The target was the epsilon chain of an ATP synthase from Planctomycetota, a small subunit of the enzyme's central stalk. The site lay mostly on its beta strands, where nonpolar side chains sat beside acidic ones and exposed backbone. The binder was a nanobody. All the structures and outcomes described here are predictions from a model, and none has been checked by experiment.

The target sequence: MTKTFDLEIITPMKTVFKGLVKNITAMGTQGSFGILIDHAPFITELQTSILTIKDEKDSTVSFAVDGGFFEMVANKAIVLADSCVTKEEIDIVKVREEKRSAEEALSKEEARGQKEHVMATLKRAETWLSLANK

The starting nanobody: EVQLVESGGGLVQPGGSLTLSCAASGFTSPIELMAWYRQAPGKKRELVAGVFRSGSTHYMDSVKGRFTISRDNAKNSVYLQMNSLRAEDTAVYYCAAILILESGSWARYWGQGTLVTVSS

Modelled complex:
């Protein structure tokens, strides 16, 4: 029987998830990682990416995360996300427009001095659309 | 009413050391994460190191092995020991505190910043 551990996913606006999970898969600044019960203490800054859990009913639940921190200590996991959304929260039309605008900005010489910001905007939009299309 | 006050910045030669301190006051709940960020002229503010209430620490790659973050939970203070300083470390360093609020959200509070200049 697979044991569960506590997870909270918290944003500046609300708690997005609080409950028991069997595993977490996410992307940190040093690469992807997976967390199971009794994992050694672990902390990382999160990349813009999909965070996936398996809940206590063996259902897979995915979130799109844009920035933040992850900590796992003593079988309690905390995600302090700058942004975190579920598939149902995504306005696909708006995000597609954001992606198109960012792509246009990257194709112009005018984006040269703002390349980091535009690339980050594009990565966020692509991550949101990836979740929306699942 | 909440305040974060940084100190310890200054001018130092390459290879030198500085200790930054940050004292938090006015907080009525435990601080979940204390961190140091830095911002060089013309660049965005970036995370340097963080320490959770649990004691877990995180460092940006370029400072690993040179910087050590620590906190004193009883005093709500965080420290950054900076060794083997380089010109690239020149920036304004900001203390930050992140709390989980009773509403179920989190909030980040910033200090005023302390200037570190690494120059010959």
């Amino acid at each position: 029987m697979t044991k569960t551990f506590d997870l909270e996913i918290i944003t500046p606006m609300k708690t997005v998830f609080k409950g028991l999970v069997k595993n977490i898969t996410a992307m940190g600044t040093q690469g992807s990682f997976g967390i199971l019960i009794d994992h050694a203490p672990f902390i990382t800054e999160l990349q813009t990416s999909i965070l996936t859990i398996k809940d206590e009913k063996d259902s897979t639940v995915s979130f799109a995360v844009d920035g933040g921190f992850f900590e796992m200590v003593a079988n309690k996991a905390i995600v302090l996300a700058d942004s975190c959304v579920t598939k149902e929260e995504i306005d696909i039309v708006k995000v597609r427009e954001e992606k198109r605008s960012a792509e246009e900005a990257l194709s112009k010489e005018e984006a040269r001095g703002q390349k980091e910001h535009v690339m980050a905007t594009l990565k966020r939009a692509e991550t949101w659309l990836s979740l929306a299309n699942k | 009413e909440v305040q974060l006050v940084e100190s310890g910045g200054g001018l130092v030669q390459p290879g030198g050391s500085l200790t930054l301190s940050c004292a938090a006051s006015g907080f009525t709940s435990p601080i979940e994460l204390m961190a140091w960020y830095r911002q060089a002229p013309g660049k965005k503010r970036e995370l340097v190191a963080g320490v959770f209430r649990s004691g877990s620490t995180h460092y940006m790659d370029s400072v690993k092995g040179r910087f050590t973050i620590s906190r004193d939970n009883a005093k709500n203070s965080v420290y950054l020991q900076m060794n083997s300083l380089r010109a690239e470390d020149t920036a304004v360093y900001y203390c930050a505190a992140i709390l989980i609020l009773e509403s179920g959200s989190w909030a980040r509070y910033w200090g005023q910043g302390t200037l570190v200049t690494v120059s010959s």

Numbering runs straight along each chain and follows no antibody scheme. At the start, the binder's CDR2 lay over the target's I43, F69 and E71, while CDR3 met the stretches from I10 to T15 and from L80 to D82. Each variant was built from and compared with the best design so far, which we will call the template.

## Variant 1: positions 98 and 105

The CDR3 changes I98→L and S105→F made a far poorer predicted binder. I98 had only grazed the target's F69 and L80, whereas S105 had rested against P12 and M13 and hydrogen-bonded to the P12 backbone. The model could not place the variant reliably. Phenylalanine's bulk and lack of a hydroxyl may have mattered, but the two changes cannot be separated here.

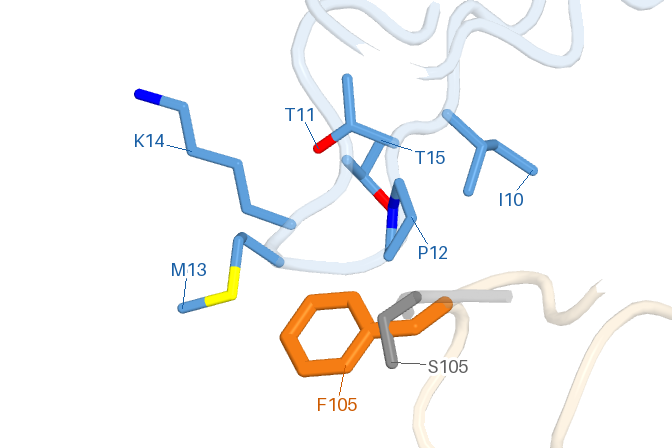
The binder's S105→F is shown beside target residues I10 to T15, with the old side chain gray, the new one orange and the target's residues blue. Only one of the repeated predictions is pictured each time, with dashes for its possible hydrogen bonds; the text goes by what most predictions agree on, which may be fewer bonds.

## Variant 2: positions 52 and 104

With F52→E in CDR2 and G104→Q in CDR3, predicted affinity decreased sharply. F52 had lain against the target's I43, F69, E71 and L80, and G104 had paired backbone to backbone with T15. No convincing complex remained. Glutamate would bring a negative charge close to E71, and glutamine might not adopt the backbone shape that glycine allowed.

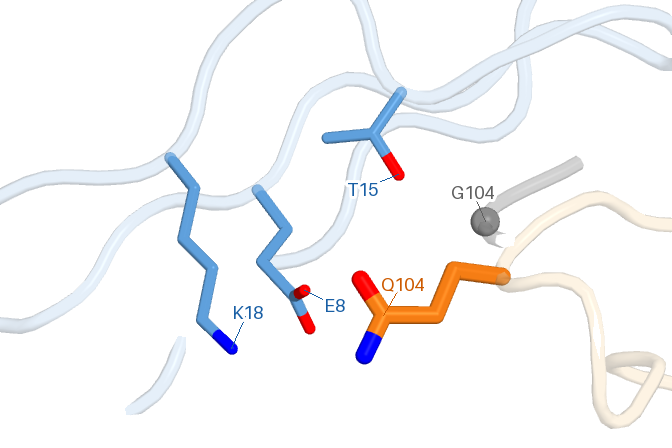
The binder's G104→Q is shown with target residues E8, T15 and K18.

## Variant 3: position 105

S105→D, on its own, came out far behind in the prediction. Where serine had fitted against the target's P12 and M13, aspartate left the binder without a dependable placement. Its charged side chain cannot donate a hydrogen bond to the P12 backbone, and it would probably be costly to strip of water beside those nonpolar residues.

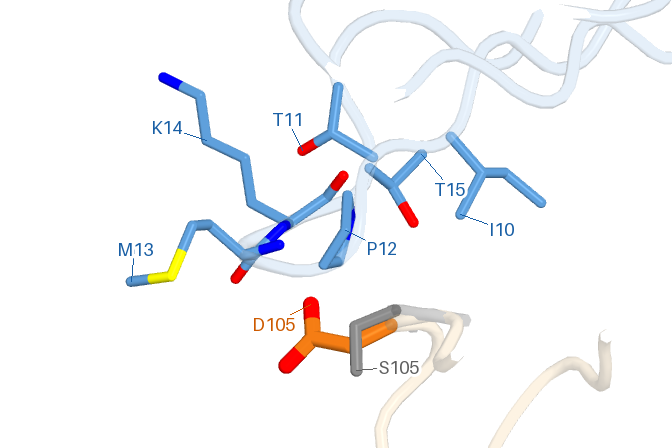
The binder's S105→D appears beside target residues I10 to T15.

## Variant 4: positions 52 and 54

F52→R and S54→R left the nanobody much less likely to bind, by the model. They removed the ring lying on the target's I43, F69 and L80 and the hydroxyl bonded to E71. We might expect arginine to pair with E71, but no trustworthy arrangement emerged. Two long, charged side chains may have been too much for this largely nonpolar patch.

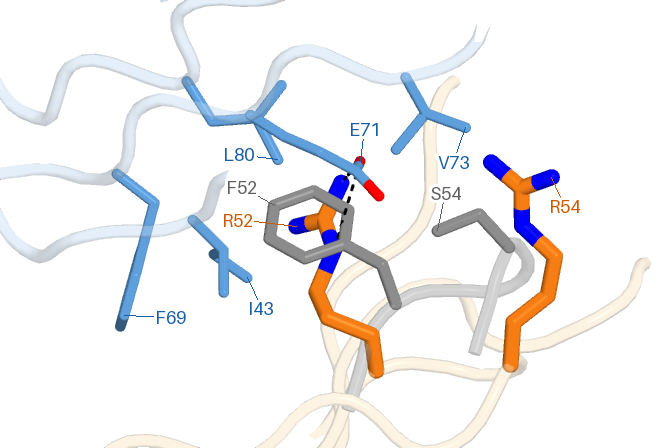
The binder's F52→R and S54→R are drawn with target residues I43, F69, E71, V73 and L80.

## Variant 5: positions 32, 52, 105 and 106

When E32→Q, F52→Y, S105→I and W106→K came together, the modelled interaction got much weaker. E32 had sat near the like charge of the target's E71, but any relief from neutralizing it was outweighed. W106 had nestled among the target's I10 to P12 and L80 to D82, with hydrogen bonds to the backbone of both stretches. Lysine seems a poor substitute, although the uncertain structure and the accompanying changes left the cause open.

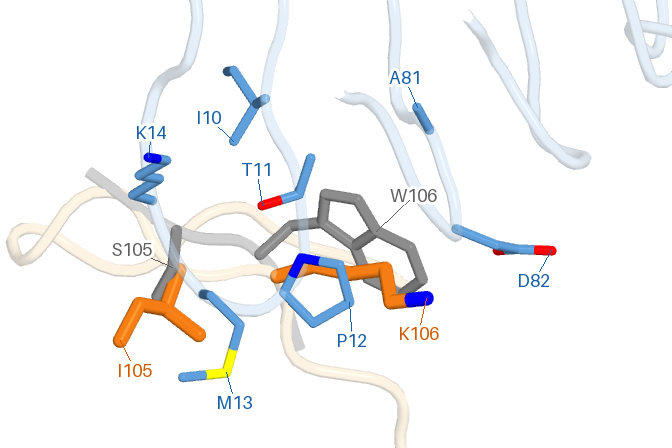
The binder's W106→K and S105→I are laid onto the template's pose, near target residues I10 to K14, A81 and D82.

## Variant 6: positions 54, 56, 105 and 106

S54→R, S56→N, S105→N and W106→Y gave a poorer predicted binder. In CDR2, both serines had hydrogen-bonded to the target's E71; now R54 leaned on V73 and N56 made only glancing contact. In CDR3, N105 kept the bond to the P12 backbone, and Y106 took tryptophan's place, bonding to the A81 backbone and to D82. The binder's R108 also gained a salt bridge with D82. The contacts suggest, without proving it, that the cost lay in CDR2.

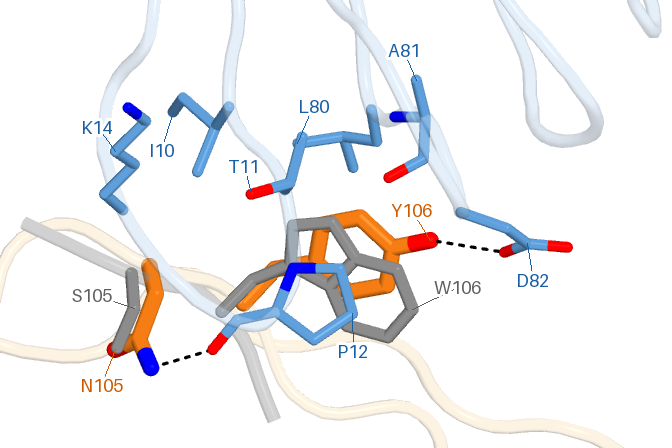
The binder's W106→Y and S105→N are shown among target residues I10 to P12, K14 and L80 to D82.

## Variant 7: position 106

The single change W106→L greatly decreased predicted affinity, and the model no longer settled on a binding geometry. Tryptophan had spanned the gap between the target's I10 and A81. Leucine is nonpolar too, but it has neither a broad, flat ring nor a side-chain hydrogen-bond donor, so greasiness alone was apparently not enough.

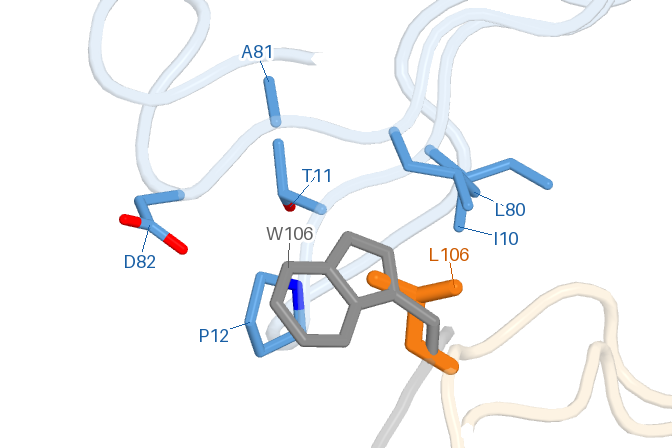
The binder's W106→L appears with target residues I10 to P12 and L80 to D82.

## Variant 8: positions 29 and 106

S29→Y with W106→Y came out ahead in the prediction and became the template. Y106 preserved most of tryptophan's packing and the bonds to the target's T11 and A81 backbone, giving up the bond to I10 and adding one to D82. Once again, the binder's R108 formed a salt bridge with D82. Position 29, in CDR1, had no lasting target contact before or after. The pairing with D82 is thus a plausible explanation, though a contribution from Y29 cannot be excluded.

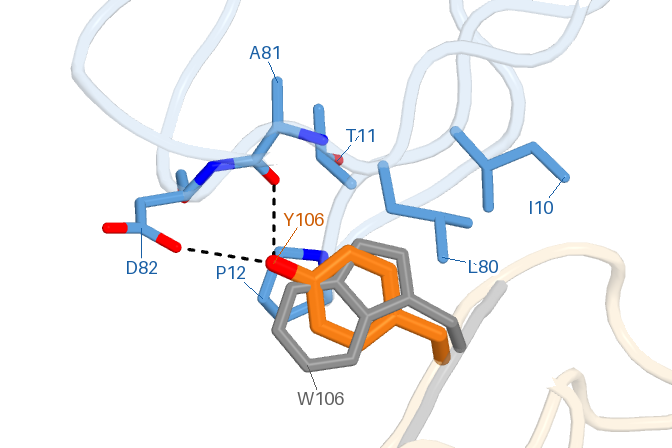
The binder's W106→Y is drawn with target residues I10 to P12 and L80 to D82.

## Variant 9: positions 33 and 52

After L33→D and F52→L, the model rated binding far less likely. Both original residues had pressed against the target's F69, and the variant could not be positioned with any certainty. Aspartate would put a charge against that ring, while leucine at 52 would reshape the neighbouring packing. Either could have contributed.

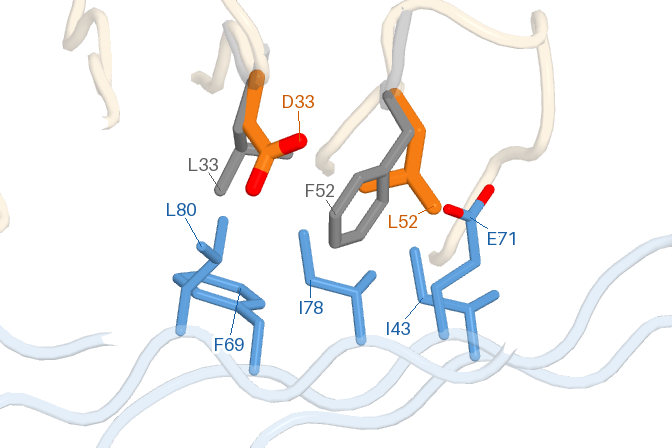
The binder's F52→L and L33→D are laid onto the template's pose, beside target residues I43, F69, E71, I78 and L80.

## Variant 10: positions 98 and 106

I98→L and Y106→Q weakened the modelled interaction greatly, leaving no reliable complex. In the template, I98 had rested on the target's L80, and Y106 had joined ring packing to a hydrogen bond with D82. Glutamine can form hydrogen bonds but has no ring, which may explain the loss. Leucine's different branching at 98 may also have played a part.

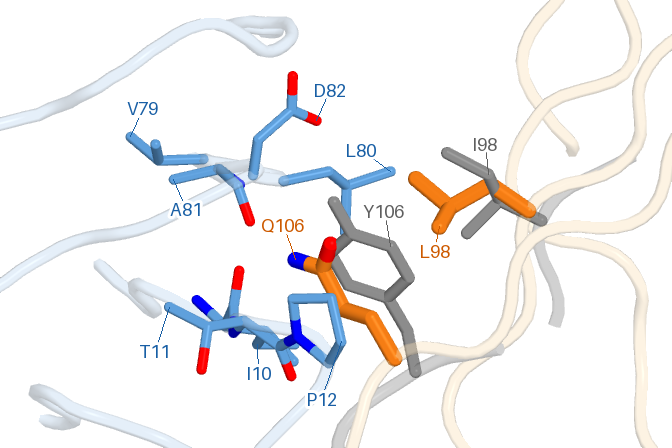
The binder's Y106→Q and I98→L are laid onto the template's pose, with target residues I10 to P12 and V79 to D82.

## Variant 11: positions 58 and 106

H58→Y and Y106→W left predicted affinity about level, so the template stayed. Y58 kept histidine's contacts with the target's I43 and T44, reached E45 and hydrogen-bonded to T29. W106 recovered its bond to the I10 backbone but lacked tyrosine's bond to D82. Both changes may have been neutral, or one may have offset the other.

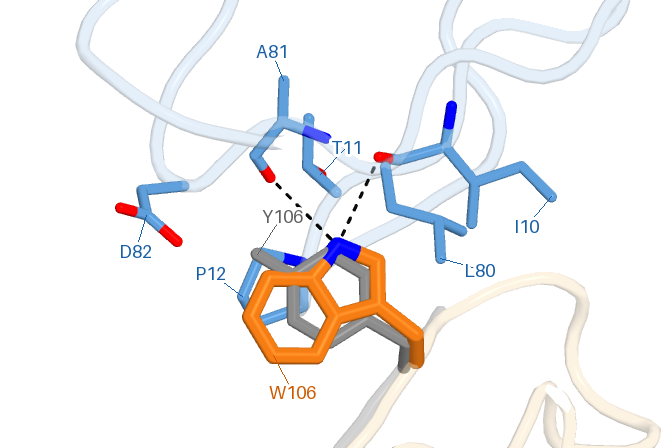
The binder's Y106→W is shown among target residues I10 to P12 and L80 to D82.

## Variant 12: position 52

F52→S alone produced a better predicted binder, which became the template. Serine only brushed the target's I43 and E71, giving up the ring's packing, and the binder's S54 and S56 lost their hydrogen bonds to E71. In exchange, the binder's L33 reached the target's I43, its I98 met F69, and its Y59 backbone bonded to Q30. Perhaps the smaller residue let the loops settle differently, but the contacts do not clearly explain the gain.

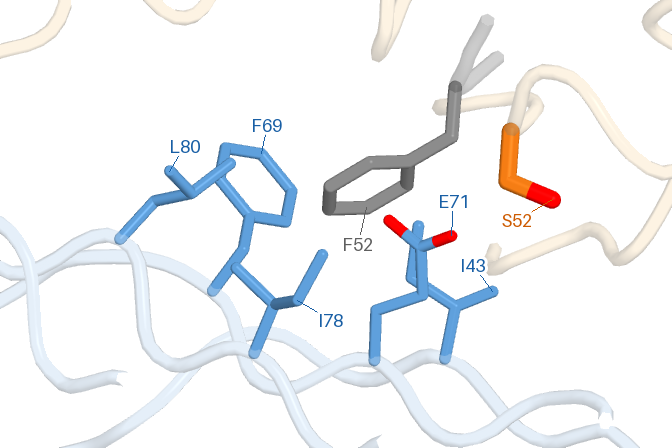
The binder's F52→S appears with target residues I43, F69, E71, I78 and L80.

## Variant 13: positions 32, 57, 58 and 106

The combination of E32→Q, T57→A, H58→Y and Y106→F fell far behind in the prediction, with no credible placement on the target. E32 had been near the target's E71, T57 had skimmed I43, and H58 had lain along I43 to E45. Phenylalanine at 106 kept the ring but lacked the hydroxyl that could bond to A81 and D82. That is a reasonable suspect, though only one of four.

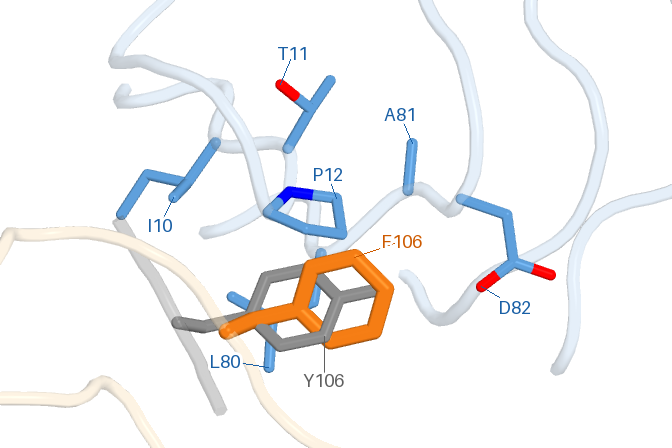
The binder's Y106→F is drawn beside target residues I10 to P12 and L80 to D82.

## Variant 14: positions 52, 57, 58 and 104

With S52→R, T57→V, H58→K and G104→S, predicted affinity dropped steeply, and the bound structure was left in doubt. The three CDR2 positions had all been close to the target's I43, an unpromising neighbour for two new charges. Serine at 104 might also have disturbed the backbone pairing with T15.

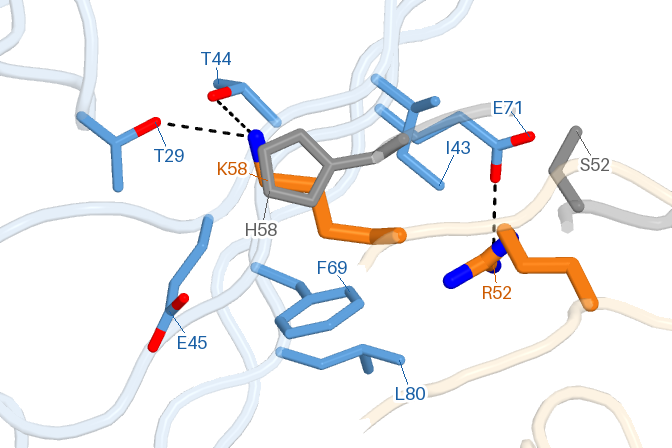
The binder's H58→K and S52→R are shown with target residues T29, I43 to E45, F69, E71 and L80.

## Variant 15: positions 52, 56, 57 and 58

S52→F, S56→L, T57→A and H58→L strengthened the modelled interaction, and all four passed into the template. Where S56 had touched the target's I43, L56 covered P41, F42 and I43. L58 held on to I43 and T44 and traded E45 for F69, while A57 still hardly met I43.

F52 regained its old packing, the binder's S54 again bonded to E71, and its I98 returned to L80. Lost were the binder's contacts from L33 to I43, L47 to E45 and Y59 to Q30. Broader nonpolar coverage probably outweighed those losses, but the credit belongs to the group.

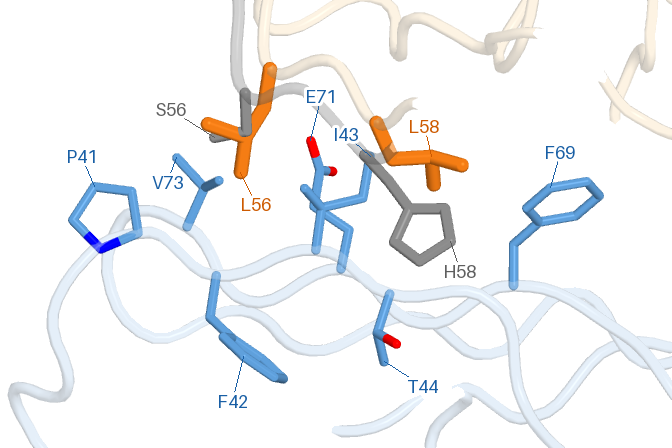
The binder's H58→L and S56→L appear with target residues P41 to T44, F69, E71 and V73.

## Variant 16: positions 52, 54, 56 and 105

F52→Y, S54→Y, L56→H and S105→R yielded a much poorer predicted binder. Y52 lay against the target's E71 and V73, having left I43, F69 and L80. Y54 lost the bond to E71 and found no stable partner, and H56 merely grazed P41. R105 still rested on P12 and M13 and gained a bond to the P12 backbone, so the loss of CDR2 contacts seems the likelier cause.

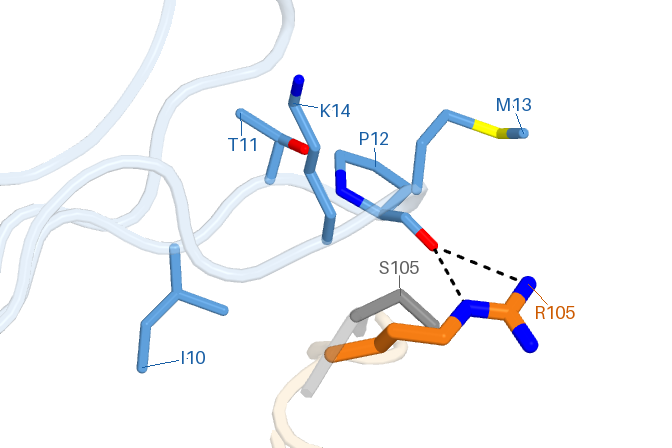
The binder's S105→R is drawn beside target residues I10 to K14.

## What the predictions favored

The best design was variant 15, which came out far ahead of the start in the prediction and had a confidently modelled interface. It carried S29→Y, S56→L, T57→A, H58→L and W106→Y.

Its sequence: EVQLVESGGGLVQPGGSLTLSCAASGFTYPIELMAWYRQAPGKKRELVAGVFRSGLALYMDSVKGRFTISRDNAKNSVYLQMNSLRAEDTAVYYCAAILILESGSYARYWGQGTLVTVSS

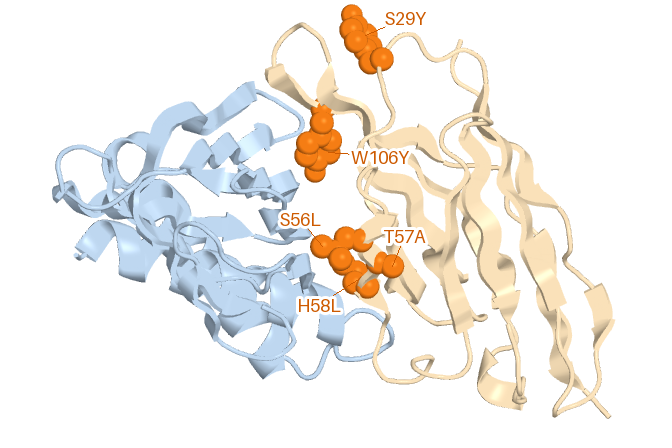
The whole final complex is shown with the target pale blue, the binder pale orange and the side chains that differ from the start as orange spheres.

So what did this target want? At binder position 106, the predictions favored an aromatic side chain that could also donate a hydrogen bond. Tyrosine and tryptophan both served, with tyrosine joining R108 in engaging the target's D82. Leucine there was very costly, and variants containing lysine, glutamine or phenylalanine also fell far behind. Nearby, the best design kept G104 for backbone pairing with the target's T15, a small, neutral S105 against P12 and M13, and I98 and I100 on L80. Aspartate at 105 was a change to avoid.

Across the target's P41 to T44 and F69, the predictions favored nonpolar coverage from the binder's L33, L47, F52, L56 and L58, edged by hydrogen bonds from S54 to E71 and from D61 to Q30. Position 52 allowed some latitude, since serine beat phenylalanine in one template. Every variant that put a new charge at 33, 52, 54 or 58 lost ground, although always alongside other changes. Despite the site's acidic residues, the model preferred an uncharged, mostly nonpolar face over this patch, with polar partners at its rim.